# Editing a nanobody against a DUF1934 protein

A phenylalanine, set among methionines and other nonpolar side chains on the target's strands, marks the site where this nanobody is modelled. The target is a DUF1934 domain-containing protein from an Oscillospiraceae bacterium. All structures and binding outcomes here are computer predictions, not measurements.

Target sequence: MSKKEAVISIKGTQFVDEQSDATELSVVGTLKKTDKGFVIEYDDYESVTGGKTVIALGDGALLMTRYGDITTEMYFKEGERSNSEYSTPYGNMTVGIYTVQLAYAEGENAVTVLLEYNIDFNSGFAARNILEISVNIKN

Starting nanobody: DVQLQASGGGSVQAGGSLRLSCVASQNILIFYQMGWYRQVPGSQRERVALINPFFISYAGSVEGRFTISRDNAKNSIYLQMNNLKPEDSAVYYCRADNEGGYWGQGTQVTVSS

Co-folded model of the target and the binder:
Amino acid sequence: MSKKEAVISIKGTQFVDEQSDATELSVVGTLKKTDKGFVIEYDDYESVTGGKTVIALGDGALLMTRYGDITTEMYFKEGERSNSEYSTPYGNMTVGIYTVQLAYAEGENAVTVLLEYNIDFNSGFAARNILEISVNIKN
Amino acid sequence: DVQLQASGGGSVQAGGSLRLSCVASQNILIFYQMGWYRQVPGSQRERVALINPFFISYAGSVEGRFTISRDNAKNSIYLQMNNLKPEDSAVYYCRADNEGGYWGQGTQVTVSS
């Protein structure tokens, strides 16, 4: 159950209004197998979070925690809506997430994740997101 | 009441770099999302980059070449544009989202081949 060094490749596609946007990231991080799934960890100081990301998979759910200027937690379970409130220095932000699809698979030295979700803010912003994660254990 | 001032545009040869800046008159933490847009005359504004507390995204045409960043202490967002191409020539605008969109004045970027 020890952490293993891995190359983590993430492709994000976001659909806002009539336009799609894309983000790609490739970093070295870790993969740890747990009793019920996996934990993926990496640092990305060029992202909006500017820090550590932890992705916990198990029991058909994904919890993404990002440690940056504020800590964000996003919970994903296919077919479910979750709501969270985040305090900022200037007020609260309510974030809604509806998980359209969550699928993941384990290979010999790899994990793949497909996550599709809708996110909305209490200000009315809304987007559909597709996140494709590939984790490959180094050597 | 919110003013956004974009700057840093100019003329550059293909392959060159520019860094755009957008300074807000208010503390930008009240905006959950900020972004860069560009417009060529006769076309609609195109979203180039977005930044919010949960993600950053880029238009496919600039991904890997442009980097958006946010400096809350300076009330600013930036767009680092590397490996510029003639098709990147446009007026660039910054936008801040709250319960409505606020647009900055544009800054012209011209990339010559």

Numbering runs sequentially along each chain, without an antibody scheme. That phenylalanine is target F121, and the binder initially touches it with Y32, N52 and F54. Each mutant is made from, and compared with, the template, meaning the best design so far. Residues belong to the binder unless marked as the target's.

## N52S

Problem: What does a shorter polar side chain do in CDR2?

Solution: Predicted affinity falls, and the template stays. N52 rests against target F121, but the serine mutant has no reliable pose, so its contacts cannot explain the drop.

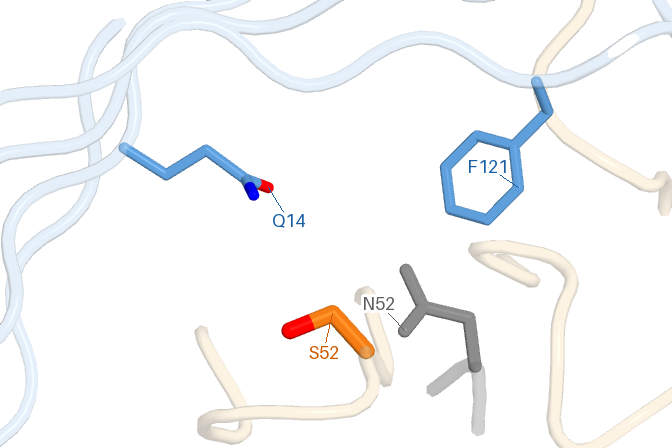
N52S near target Q14 and F121, with the old side chain gray, the new one orange and target residues blue. In every panel, a dashed line is a polar contact in that particular model; only those that persist from model to model count as bonds in the text.

## N27H+Q33P

Problem: How does CDR1 respond to histidine and proline?

Solution: Predicted affinity rises, and this mutant becomes the template. H27 keeps the asparagine's contact with target Y90. Q33 touches target F125, whereas P33 reaches both that ring and target F121. Proline's nonpolar ring plausibly suits these aromatics, though neither edit is tested alone.

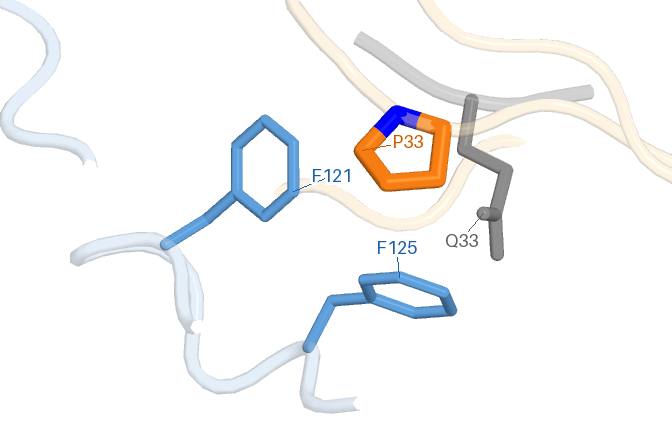
Q33P with target F121 and F125.

## L29P+F55A

Problem: What follows from proline in CDR1 and alanine in CDR2?

Solution: Predicted affinity is about level, so the template stands. A55 gives up the phenylalanine's packing against target Q14, I119 and F125 for glancing contacts. P29 meets target Y90, where L29 has no steady partner. The gain may offset the loss.

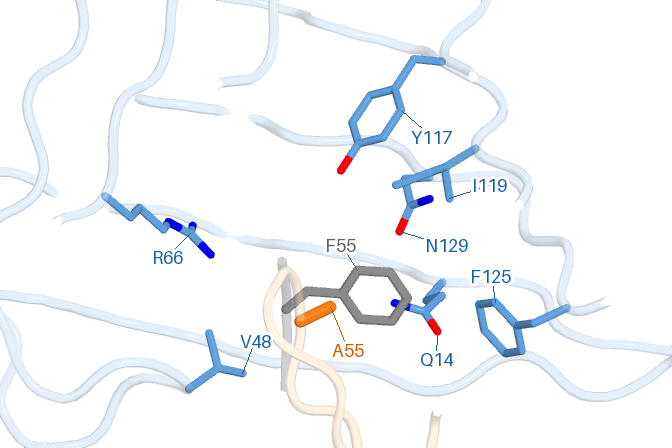
F55A with target Q14, V48, R66, I119 and F125.

## D97E

Problem: Does lengthening an acid in CDR3 matter?

Solution: Predicted affinity is higher, and E97 is carried forward. Both acids lie against target F125. A backbone hydrogen bond to target S123 disappears, while N98 gains contact with that serine. The extra methylene may fit the ring better, but the contacts leave this unsettled.

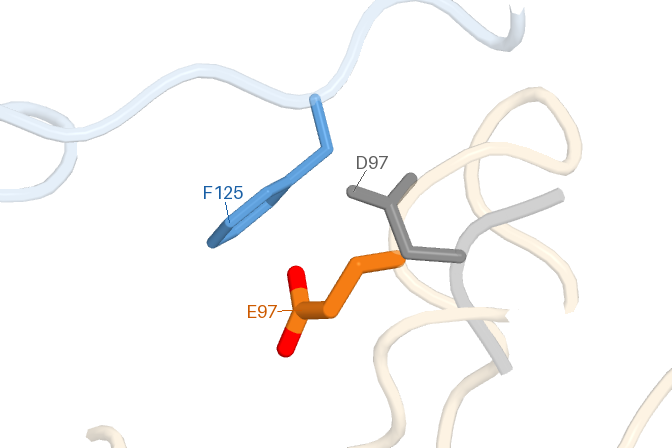
D97E with target F125.

## Y32E

Problem: What happens when a CDR1 tyrosine becomes an acid?

Solution: Predicted affinity rises, giving a new template. Y32 has no steady partner by this stage, and E32 only grazes target M93. The benefit may be indirect: L29 gains target T88 and G91, and N98 hydrogen-bonds to the backbone of target F121.

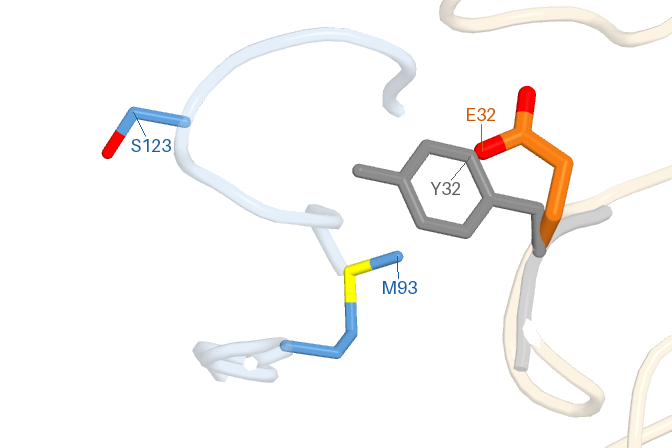
Y32E with target M93 and S123.

## F55G+I56P

Problem: How does CDR2 take adjacent glycine and proline?

Solution: Predicted affinity falls sharply, and both edits are dropped. G55 loses the ring's contacts with target Q14, I119 and F121. P56 keeps a backbone hydrogen bond to target T23 but loses isoleucine's packing on target S47 and V48. Lost packing and altered backbone preferences could both contribute.

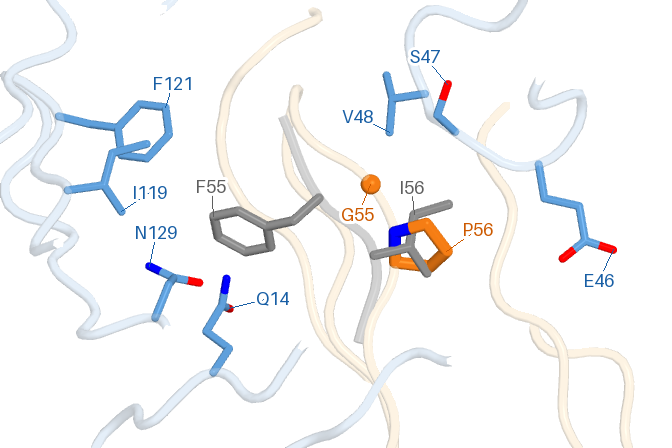
F55G+I56P with target Q14, S47, V48, I119 and F121.

## N52S

Problem: What does serine at 52 do in the current template?

Solution: Predicted affinity holds steady, and the template is kept. S52 leaves target F121 and just brushes target V48, while F55 gains target F125. The contrast with the earlier serine mutant suggests that the surrounding sequence matters.

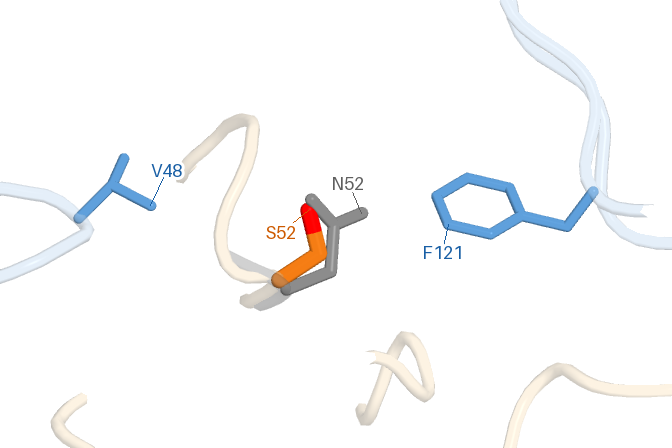
N52S with target V48 and F121.

## P33D+F55L

Problem: What comes of an acid at 33 and leucine at 55?

Solution: Predicted affinity is far lower, and the pair is discarded. In the template, both positions press on target F121. No dependable pose emerges for the mutant. Charge beside aromatic rings could be costly, as could losing F55's flat face.

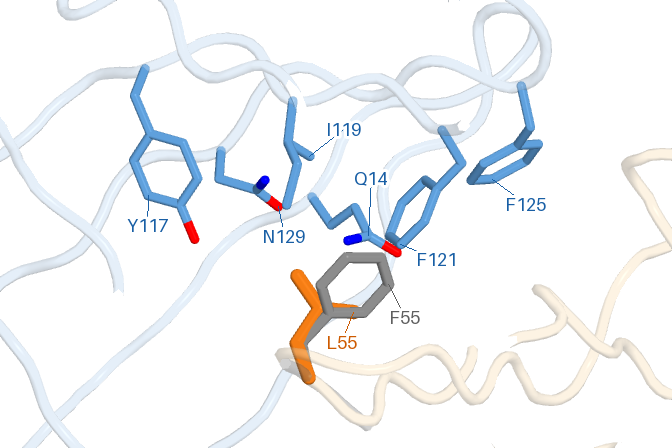
F55L, laid onto the earlier design's pose, with target Q14, I119, F121 and F125.

## E32L+F55S

Problem: How do a nonpolar 32 and a polar 55 fare together?

Solution: Predicted affinity falls, leaving the template in place. L32 trades a faint touch on target M93 for one on target S123. S55 hydrogen-bonds to target Q14 but loses target I119 and F121, perhaps a poor exchange for nonpolar packing.

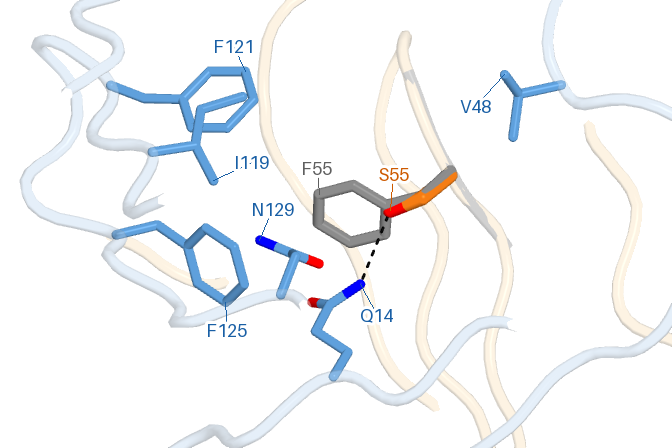
F55S with target Q14, I119 and F121.

## N52S+I56D

Problem: What if serine at 52 comes with aspartate at 56?

Solution: This time predicted affinity rises, and both edits enter the template. S52 retains contact with target F121. D56 only skims target T23 and S47, losing isoleucine's packing and backbone hydrogen bond, while F31 gains target T88. These contacts do not readily explain the improvement.

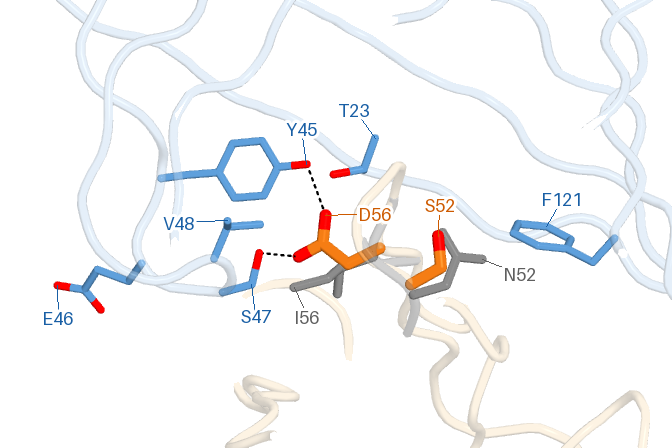
N52S+I56D with target T23, S47, V48 and F121.

## D56T+S57N

Problem: What is the effect of threonine and asparagine in CDR2?

Solution: Predicted affinity is lower, so neither is kept. T56 has no steady partner, and N57 keeps serine's hydrogen bond to target Q14. Framework R47 switches its salt bridge from target D21 to target D17, and E63 approaches the like charge of target D21. That rearrangement may be unfavorable.

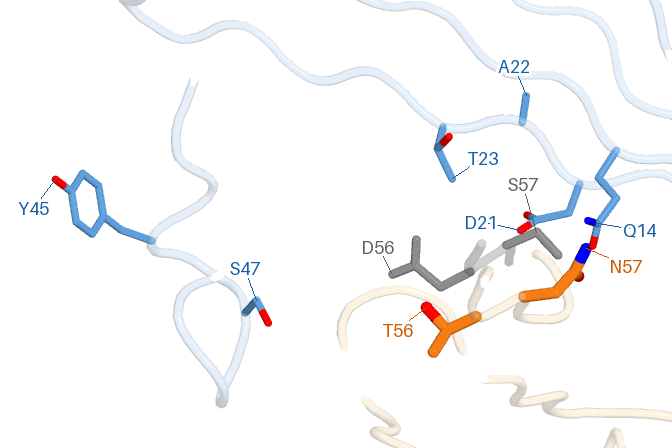
D56T+S57N with target Q14, D21, T23 and S47.

## P53I+F55Y

Problem: How does CDR2 handle isoleucine and an added hydroxyl?

Solution: Predicted affinity falls steeply, and the template stays. I53 reaches target T72 and Y86 but loses proline's contact with target I70 and backbone hydrogen bond to target R66. Y55 keeps target Q14 but loses target I119 and F121. The hydroxyl may suit this patch poorly, or the loop may need its proline.

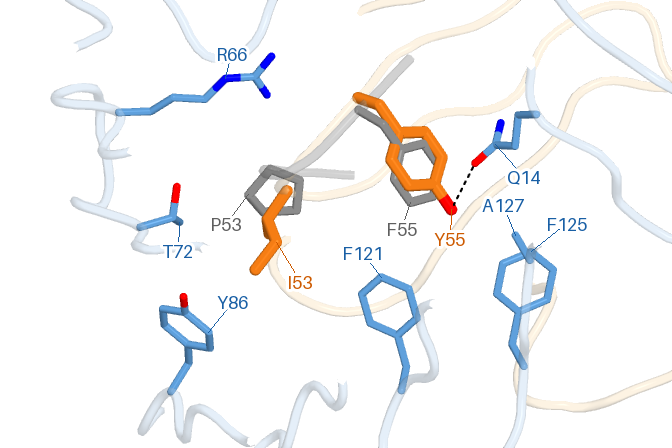
P53I+F55Y with target Q14, R66, T72, Y86 and F121.

## F55G

Problem: What does glycine at 55 do by itself?

Solution: Predicted affinity is much lower, and F55 stays. Packing against target Q14, I119 and F121 vanishes, the pose shifts, and F54 loses target Y86. Since alanine is tolerated alongside L29P, glycine's flexibility may add to the cost of removing the ring.

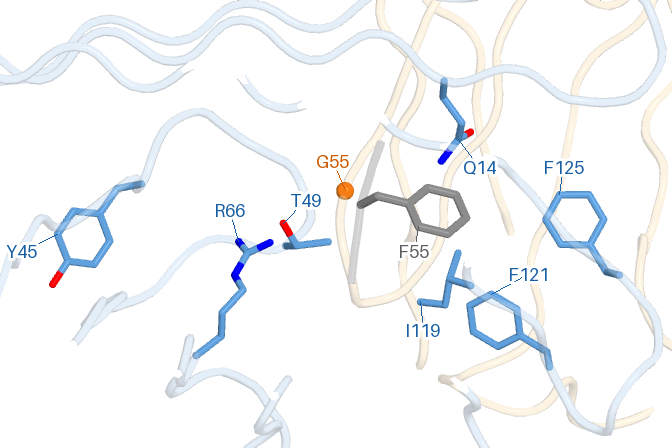
F55G with target Q14, R66, I119 and F121.

## E32Y+N98Y

Problem: What do tyrosines in CDR1 and CDR3 bring?

Solution: Predicted affinity rises, and the pair joins the template. Where E32 grazes target M93, Y32 packs against target M93, F121 and S123 and hydrogen-bonds to target N122. Y98 surrenders asparagine's hydrogen bonds and barely reaches target S123. Tyrosine at 32 may pay off only when its surroundings seat it, though the two edits cannot be separated.

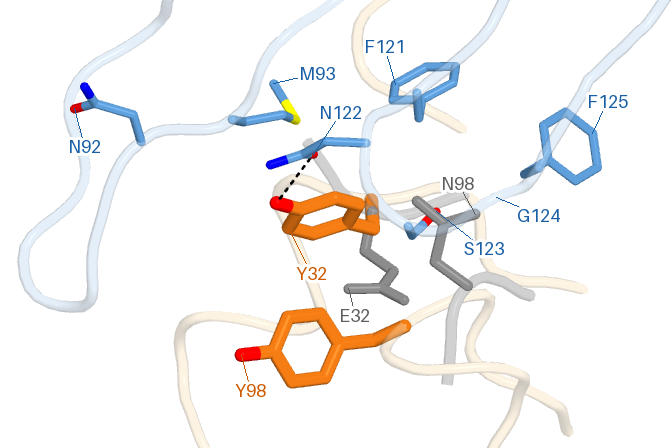
E32Y+N98Y with target M93, F121, N122, S123 and F125.

## D56E

Problem: Does a longer acid at 56 make a difference?

Solution: Predicted affinity is essentially unchanged, and D56 remains. Here both acids make a backbone hydrogen bond to target T23. E56 adds a salt bridge to target R66 but nears target D44, so attraction and repulsion may cancel.

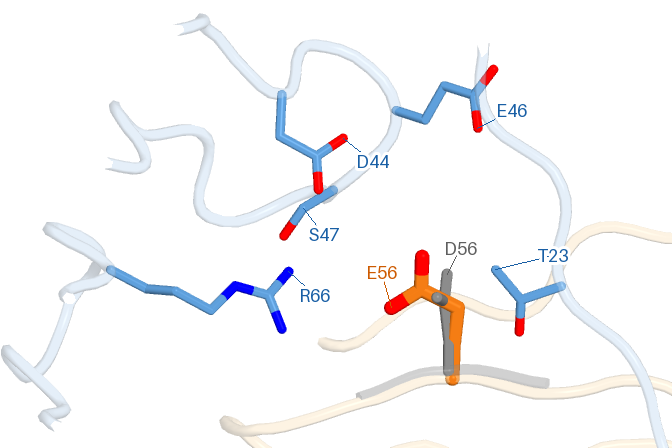
D56E with target T23, D44 and R66.

## E97I

Problem: What happens with a branched, nonpolar residue at 97?

Solution: Predicted affinity falls a long way, so E97 is retained. I97 loses both the packing on target F125 and the backbone hydrogen bond to target S123 seen in this template. Branching near the backbone may disturb a shape that aspartate and glutamate allow.

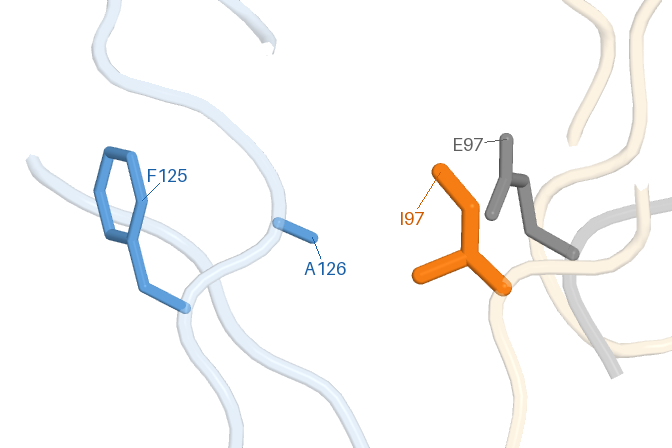
E97I with target F125 and A126.

## Y58F+A59Y

Problem: What follows from removing a hydroxyl at 58 and enlarging 59?

Solution: Predicted affinity is far lower, and the template stands. Y58's backbone pairing with target A22 gives way to a bond with target D21. A59 hardly touches the target, whereas Y59 spreads over target V16, Q19, S20 and D21. The pose shifts and Y32 loses target F121 and N122, suggesting that the added bulk displaces better contacts.

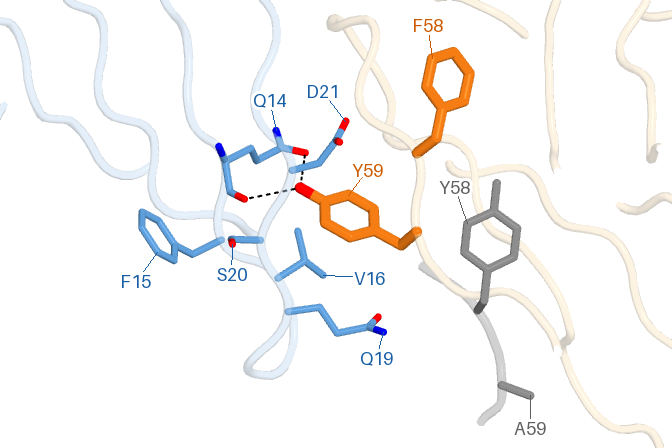
Y58F+A59Y, with the old binder laid onto the new pose, near target Q14, V16, Q19, S20 and D21.

## What this target wants

The best design carries N27H+Q33P+N52S+I56D+D97E+N98Y, with position 32 back at tyrosine. Its predicted affinity is far higher than the starting design's, and its interface is modelled with confidence.

Final nanobody: DVQLQASGGGSVQAGGSLRLSCVASQHILIFYPMGWYRQVPGSQRERVALISPFFDSYAGSVEGRFTISRDNAKNSIYLQMNNLKPEDSAVYYCRAEYEGGYWGQGTQVTVSS

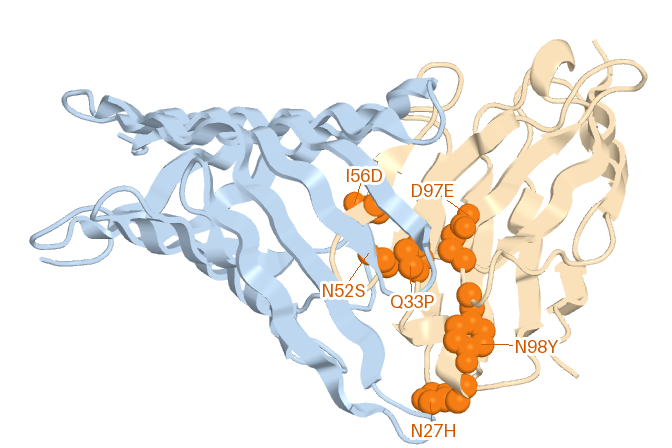
The final complex, with the target pale blue, the binder pale orange and side chains that differ from the start as orange spheres.

The predictions favor nonpolar rings around target F121 and F125: phenylalanine at 55, proline at 33 and, in the final setting, tyrosine at 32. F54, never edited, has the broadest contacts, including target M74, Y86, M93, V95 and F121. H27 and I28 cover target Y90.

Around that core, the predictions favor glutamate at 97 and accept either acid at 56. R47 pairs with target D21, S57 hydrogen-bonds to target Q14, and Y58's backbone meets target A22.

They disfavor glycine at 55 and isoleucine at 97. Evidence from paired edits also counsels against charge at 33, replacing P53 or enlarging A59. Extra contacts appear to offer little when they unseat the aromatic core.